Q: The target is DNA-directed RNA polymerase subunit omega from Planctomycetota.

Target sequence: MIEHKMKIEDAIRKAGGRFKLTTLIQKRLQELNKGAPSLVEMPGRAMIDVVLEEILQDKIQLVTDEELKNSLLQG

Starting nanobody, numbered sequentially along the chain: QVQLQESGGGLVQPGGSLRLSCAASGTRFIIYAMGWYRQAPGKERELVASINVGGSTEYAESVEGRFTISRDNVKNTLYLQMNSLKPEDTAMYYCRDYSWDSWGQGTQVTVSS

Here is the predicted structure of the unmutated complex.
Amino acid sequence: MIEHKMKIEDAIRKAGGRFKLTTLIQKRLQELNKGAPSLVEMPGRAMIDVVLEEILQDKIQLVTDEELKNSLLQG
Amino acid sequence: QVQLQESGGGLVQPGGSLRLSCAASGTRFIIYAMGWYRQAPGKERELVASINVGGSTEYAESVEGRFTISRDNVKNTLYLQMNSLKPEDTAMYYCRDYSWDSWGQGTQVTVSS
Repeated sequence: MIEHKMKIEDAIRKAGGRFKLTTLIQKRLQELNKGAPSLVEMPGRAMIDVVLEEILQDKIQLVTDEELKNSLLQG
Repeated sequence: QVQLQESGGGLVQPGGSLRLSCAASGTRFIIYAMGWYRQAPGKERELVASINVGGSTEYAESVEGRFTISRDNVKNTLYLQMNSLKPEDTAMYYCRDYSWDSWGQGTQVTVSS
């Protein structure tokens, strides 16, 4: 069993499902491509590996529907 | 980009308590780890406490047991409960959102007789 597959399964659990994980990864990759700083130290590693590690270390999470609704009302 | 607004600082006697708040505004799809930092005159800014998205916390040795970091993700607000305040806690306190290296403007805490 490869390490990458085990990390993805753990990330799915932390994100609350495959769809939520994919959404979080896509949004975070967009931010990193625009110049956002990485929240983990992984020099020379692929950006996808950086995002997976950020999720596994609890640095980022997709907002819940309640949190998003509240931010729209306040914004 | 997140806008951060700190509040709750002030003048307090040694042994007293203060609760700092940091309101984050702006529509977001990702929540990030956050932290409180402080800077006394002539010193470098130092980490006081941080909290990740899973709720795990980290504290500077000088404040552990006296300060408690917390967050309310629905209100998008970060808090710092400061108890048993000492004169060496006197500093400007800053909220940090780790997304785009965002900082608030700071709130002054002064502990003096």

A: All structures and effects discussed here are model predictions, untested by experiment.

Q: Will the target be bound less tightly after the nanobody replacements F29V and V53K?

A: Yes, much less tightly, by prediction. In the starting design, the first parent, F29 in CDR1 rests against target K27 and L68 and makes a backbone hydrogen bond to V63. V53 in CDR2 lies along the target loop from D58 to Q61, bonding to the D58 backbone. The variant has no reliable pose. A lysine may fit poorly beside target K59, but neither replacement can be singled out.

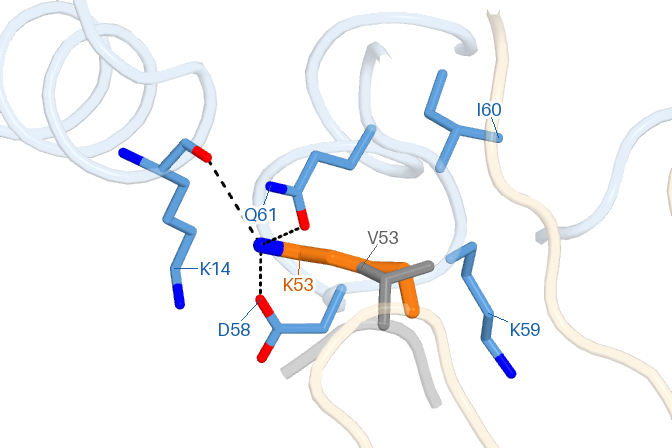
V53K beside target D58 to Q61, with the old side chain gray, the new one orange and target residues blue. Dashes in these pictures mark polar contacts in a single prediction; some don't hold up in repeat predictions, and the text doesn't count them.

Q: Does binding survive D101N intact?

A: Yes, it is predicted to stay about the same. This CDR3 position only grazes target P37 with either side chain, so its negative charge seems dispensable. The parent stays.

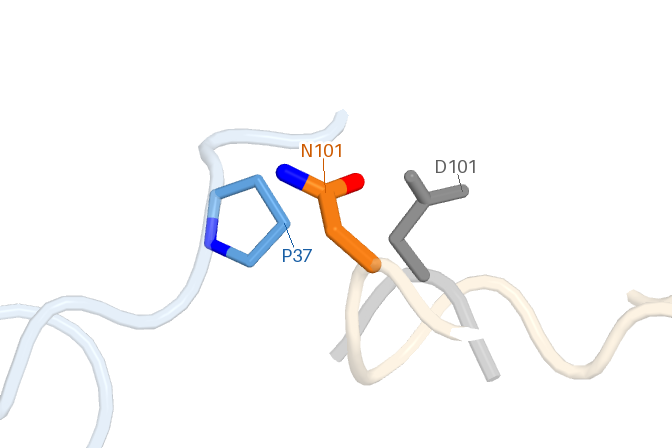
D101N with target P37.

Q: Would I30Q help or hurt the interaction with the target?

A: It is predicted to hurt badly. I30 in CDR1 nestles among the target's helical L24, K27 and R28 and its loop residue I60. With glutamine, the binder cannot be placed with confidence. The two aliphatic residues and the hydrocarbon stems of the basic ones probably form a greasy patch unsuited to a polar amide.

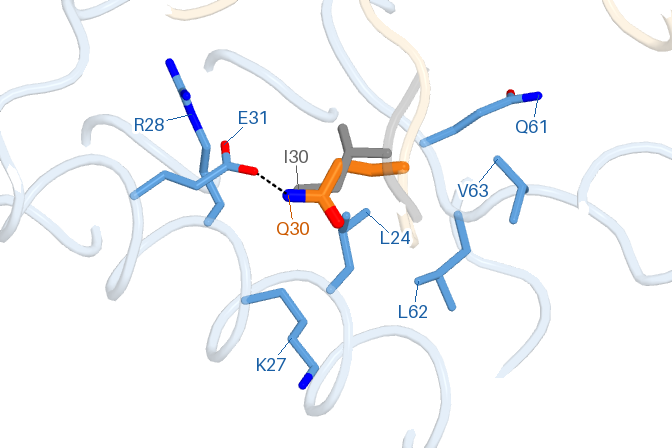
I30Q among target L24, K27 and R28.

Q: Evaluate Y98S: better binder, worse binder, or equivalent?

A: Equivalent, as modelled. Y98 in CDR3 only brushes target L39, while the smaller serine settles against it. The ring apparently adds little, and the replacement is not kept.

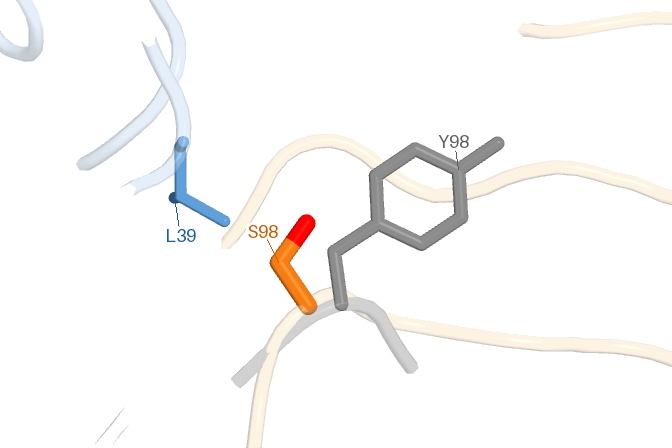
Y98S with target L39.

Q: Characterise the effect of Y32E with G54N on binding.

A: Unfavourable: predicted binding suffers. Y32 in CDR1 hydrogen-bonds to target E31 and leans on L39 and I60, while G54 in CDR2 hardly reaches target D58. No dependable pose emerges for the pair. Glutamate would remove the ring and bring a negative charge toward target E31, a plausible cause, though G54N may contribute.

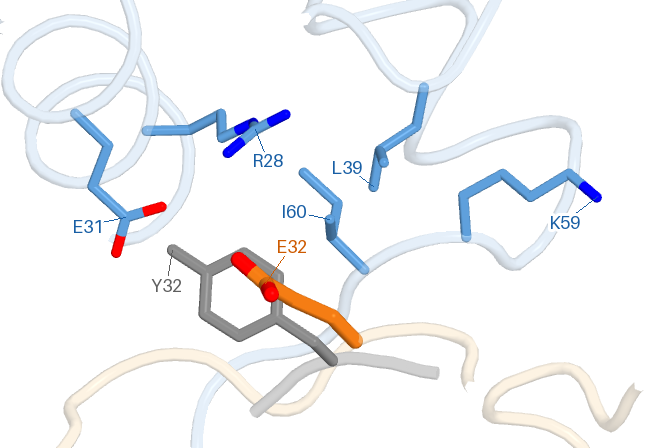
Y32E near target E31, L39 and I60.

Q: Will the target be bound less tightly after I31Y and N52F?

A: Yes, less tightly, the model suggests. I31 in CDR1 makes a backbone hydrogen bond to target Q61 and lies against Q61 and V63. N52 in CDR2 touches target D58. The variant's placement is uncertain, so crowding of the target loop by either new ring is only a guess.

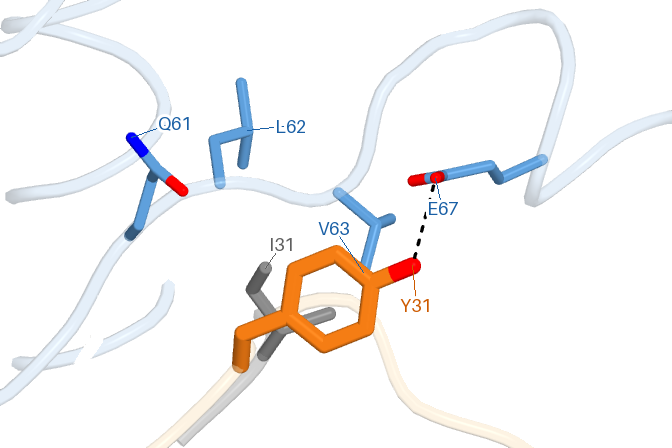
I31Y beside target Q61, L62 and V63.

Q: Does binding survive F29S and A33P intact?

A: Yes, and it is predicted to improve. S29 gives up the phenylalanine's contact with target L68 but keeps K27 and the backbone bond to V63. In CDR1, proline has no amide hydrogen, and P33 trades the alanine's backbone bond to target K59 for packing against that residue. It may also stiffen the loop in a useful shape. This round cannot divide the credit, and both replacements enter the new parent.

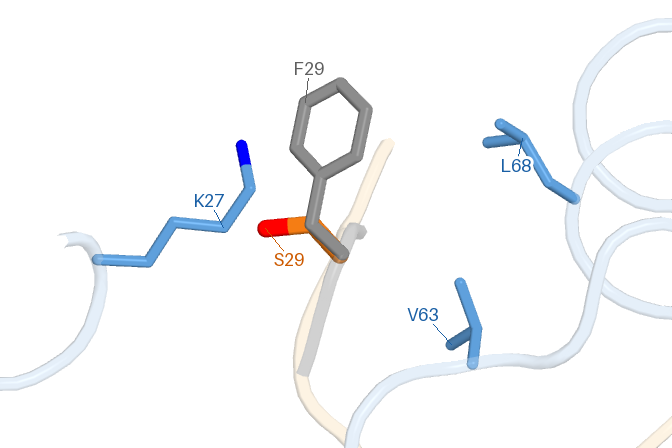
F29S with target K27, V63 and L68.

Q: Would N52Y with Y98W help or hurt?

A: Neither, really, in the prediction. Y52 keeps the contact with target D58 and adds K59, and W98 moves from the edge of target L39 onto K59 as well. The extra contact brings no net gain, so the parent is unchanged.

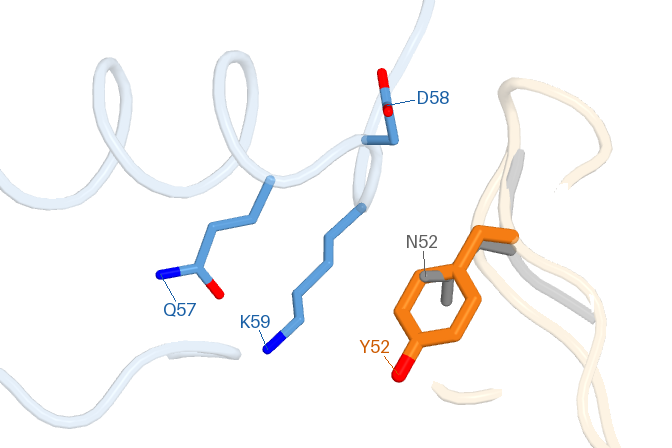
N52Y beside target Q57, D58 and K59.

Q: Evaluate Y98I with W100F: better, worse, or equivalent?

A: A much worse binder, as computed. In CDR3, W100 lies over target K34, G35 and A36, where a helix gives way to a loop. F100 sits on P37 instead, and I98 makes no lasting contact. Binder V74 picks up target S71, and binder S99 picks up L39, suggesting a shifted pose. Since position 98 has tolerated other side chains, losing the broad indole is the likelier cause, though it is not isolated.

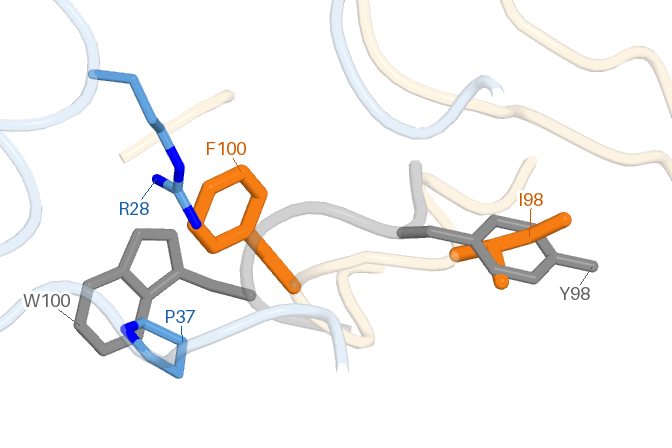
W100F and Y98I with target R28 and P37, the old binder overlaid on the new pose.

Q: Characterise the effect of S29G, T57A and D101N together.

A: Favourable: predicted binding improves. G29 keeps the backbone bond to target V63 and drops the contact with K27. Binder positions 57, in CDR2, and 101 have no persistent contact before or after, and framework N73 leaves target E67. The contacts do not explain the gain. Glycine may let CDR1 meet the target backbone with less strain, but the credit belongs to the trio, and all three are carried forward.

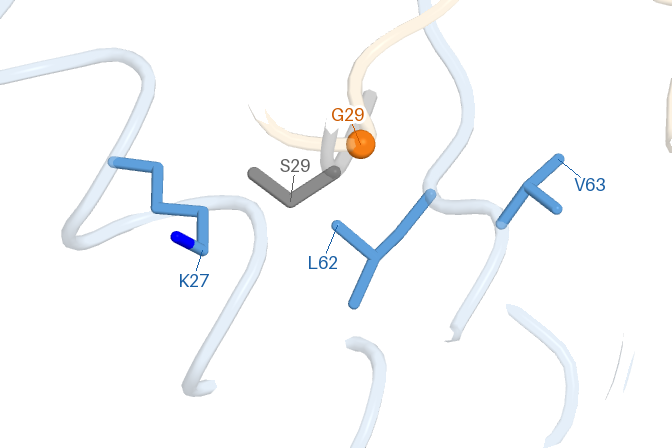
S29G with target K27, L62 and V63.

Q: Will the target be bound less tightly after S99G?

A: No, it is expected to be bound more tightly. S99 in CDR3 skims target P37, and G99 skims both P37 and L39. Next door, binder W100 gains contact with target E31. Glycine's freedom may let the tryptophan settle against the helix. S99G joins the parent.

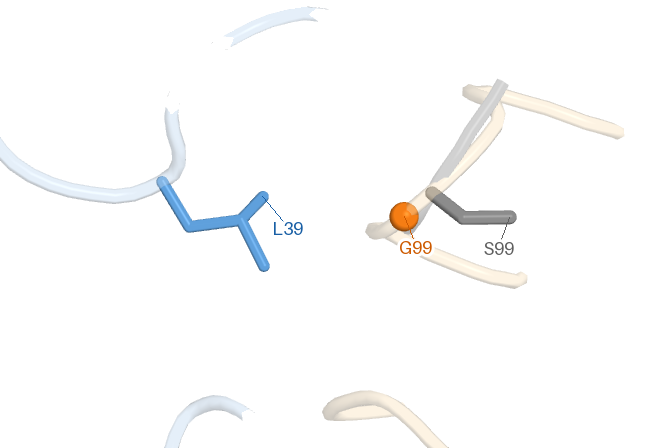
S99G with target L39.

Q: Does binding survive G29R and I31L intact?

A: No, predicted binding weakens sharply. R29 forms a salt bridge with target D65 but also brings positive charge close to K27. L31 still touches target V63 but no longer packs against Q61. Both backbone bonds persist, so repulsion, lost glycine flexibility or the altered branching at 31 may be responsible. The parent stands.

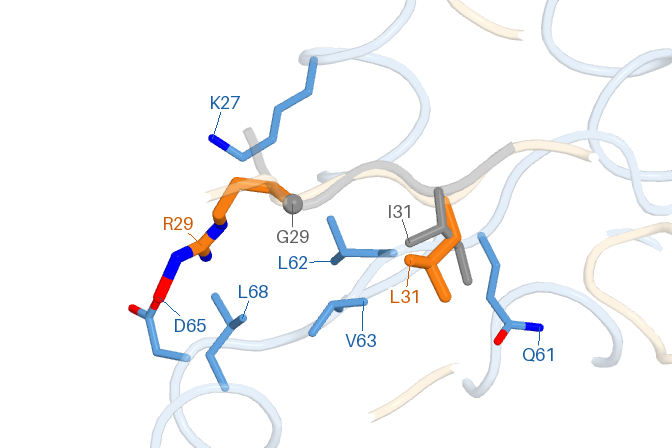
I31L and G29R with target K27, Q61, V63 and D65.

Q: Would P33A help or hurt?

A: It hurts considerably, according to the model. Alanine regains the backbone hydrogen bond to target K59 and still packs against it, so the contacts do not account for the loss. This lone reversal shows that the predictions favor proline in this parent, perhaps because holding CDR1 in shape is worth more than that bond. P33 stays.

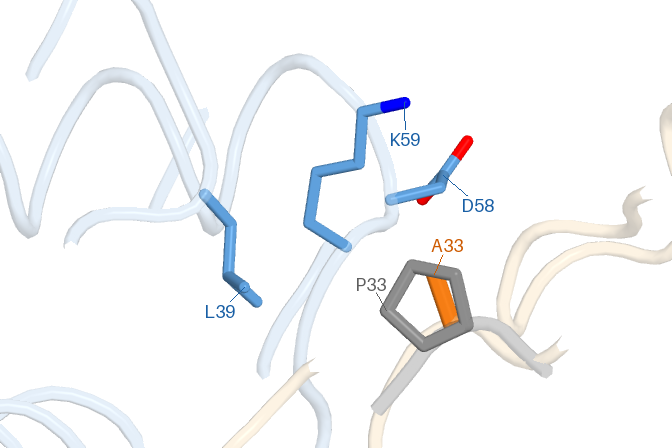
P33A with target L39, D58 and K59.

Q: Evaluate N52Y alone: better, worse, or equivalent?

A: Far worse, by prediction. Tyrosine touches target D58 just as asparagine does, and binder Y32 gains target L39, neither of which explains the drop. The same replacement is neutral alongside Y98W in an earlier parent, where it also reaches target K59, so its effect seems to depend on its surroundings. N52 remains.

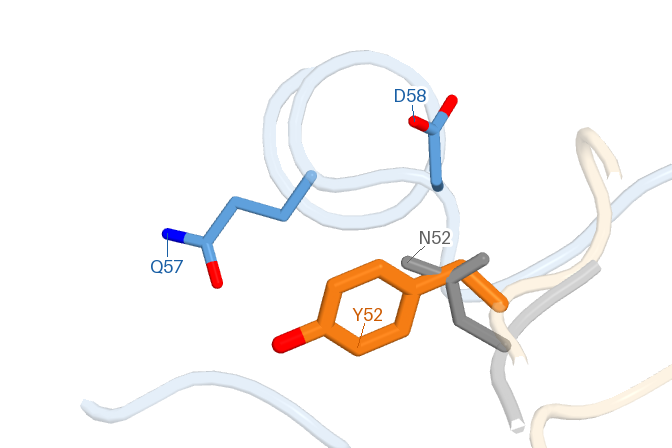
N52Y beside target Q57 and D58.

Q: Characterise the effect of G29S, E58N and G99S together.

A: Strongly unfavourable: computed binding falls a long way. S29 touches target K27 again, while binder position 58 in CDR2 has no stable contact either way. S99 loses its light touch on target L39, and binder W100 loses target E31. New contacts from binder Y32 to target L39 and binder N73 to target E67 do not compensate. This fits the earlier benefit of G99, though the other replacements may share the blame. Both glycines stay.

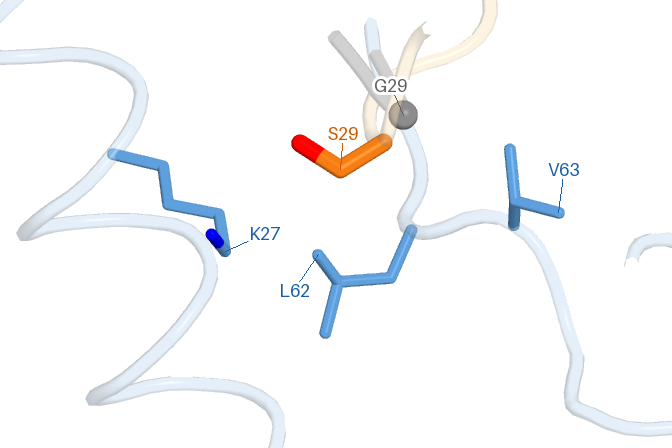
G29S with target K27, L62 and V63.

Q: Will the target be bound less tightly after Y32H, V53T and Y98W?

A: Yes, the prediction is for looser binding. H32 keeps the hydrogen bond to target E31 but loses I60. T53 still bonds to the target's D58 backbone and touches K59 to Q61, yet neither it nor binder N52 now packs against D58. W98 only grazes target P37 and L39. Binder I30 gains target E31, and binder N73 bonds to target E67, but poorer nonpolar cover around target I60 may outweigh these gains. None of the three is kept.

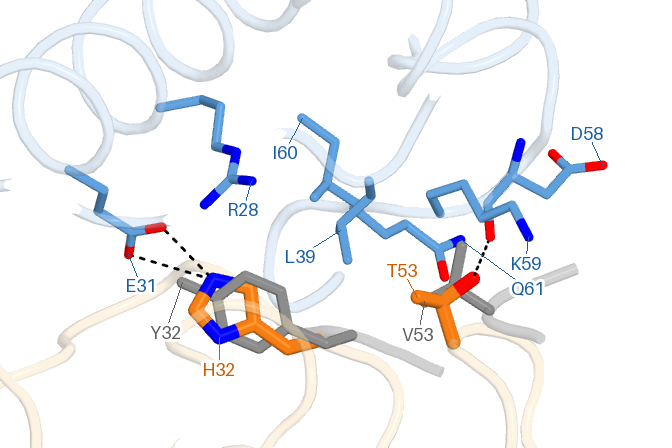
V53T and Y32H with target E31 and D58 to Q61.

Q: Does binding survive I31T intact?

A: No, it weakens in the model. Threonine preserves the backbone bond to target Q61 but loses the packing against Q61 and V63. It branches like isoleucine but is smaller and more polar, which suggests that the side chain's nonpolar bulk matters too. I31 stays.

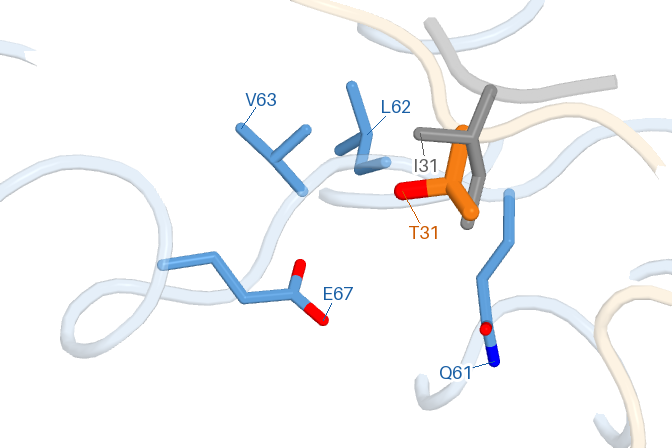
I31T beside target Q61, L62 and V63.

Q: Which design is best overall?

A: The parent formed by S99G, which differs from the start by F29G, A33P, T57A, S99G and D101N. It is predicted to bind far better than the start, with a confidently modelled interface.

Its sequence: QVQLQESGGGLVQPGGSLRLSCAASGTRGIIYPMGWYRQAPGKERELVASINVGGSAEYAESVEGRFTISRDNVKNTLYLQMNSLKPEDTAMYYCRDYGWNSWGQGTQVTVSS

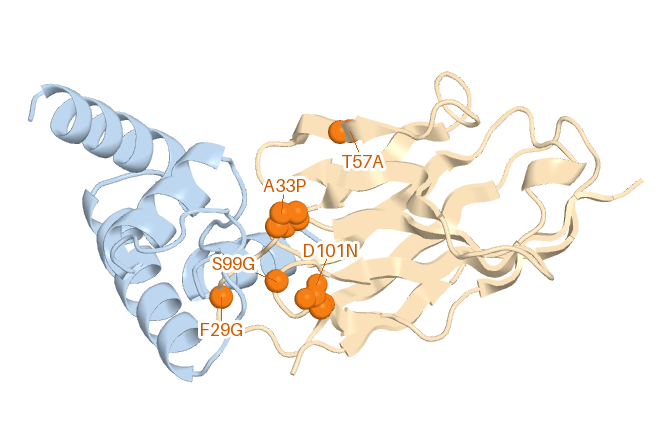
The final complex, target pale blue and binder pale orange, with side chains that differ from the start as orange spheres.

Q: What does this target want from a binder?

A: The predictions favor a binder that follows the target loop from D58 to V63, with backbone hydrogen bonds from binder G29 to target V63, I31 to Q61 and V53 to D58. Around these they favor nonpolar side chains: binder I30 among target L24, K27, R28 and I60, binder I31 on target Q61 and V63, and binder V53 along the loop. Binder Y32 supplies a ring for target I60 and a hydrogen bond to E31, while binder W100 covers target E31 and A36. From the framework, N73 bonds to target Q61 and V74 touches target V63 and L68.

Loop shape appears to matter as well. Single replacements support binder P33 and G99, along with I30, I31 and the compact N52. The case for G29, Y32, V53 and W100 rests on combined changes, and binder positions 98 and 101 look tolerant.

The predictions discourage polar side chains at binder 30 and 31, alanine at 33 and tyrosine alone at 52. Less certainly, they argue against charge at 29, 32 or 53 and a smaller ring at 100. An added salt bridge or hydrogen bond does not by itself secure better predicted binding.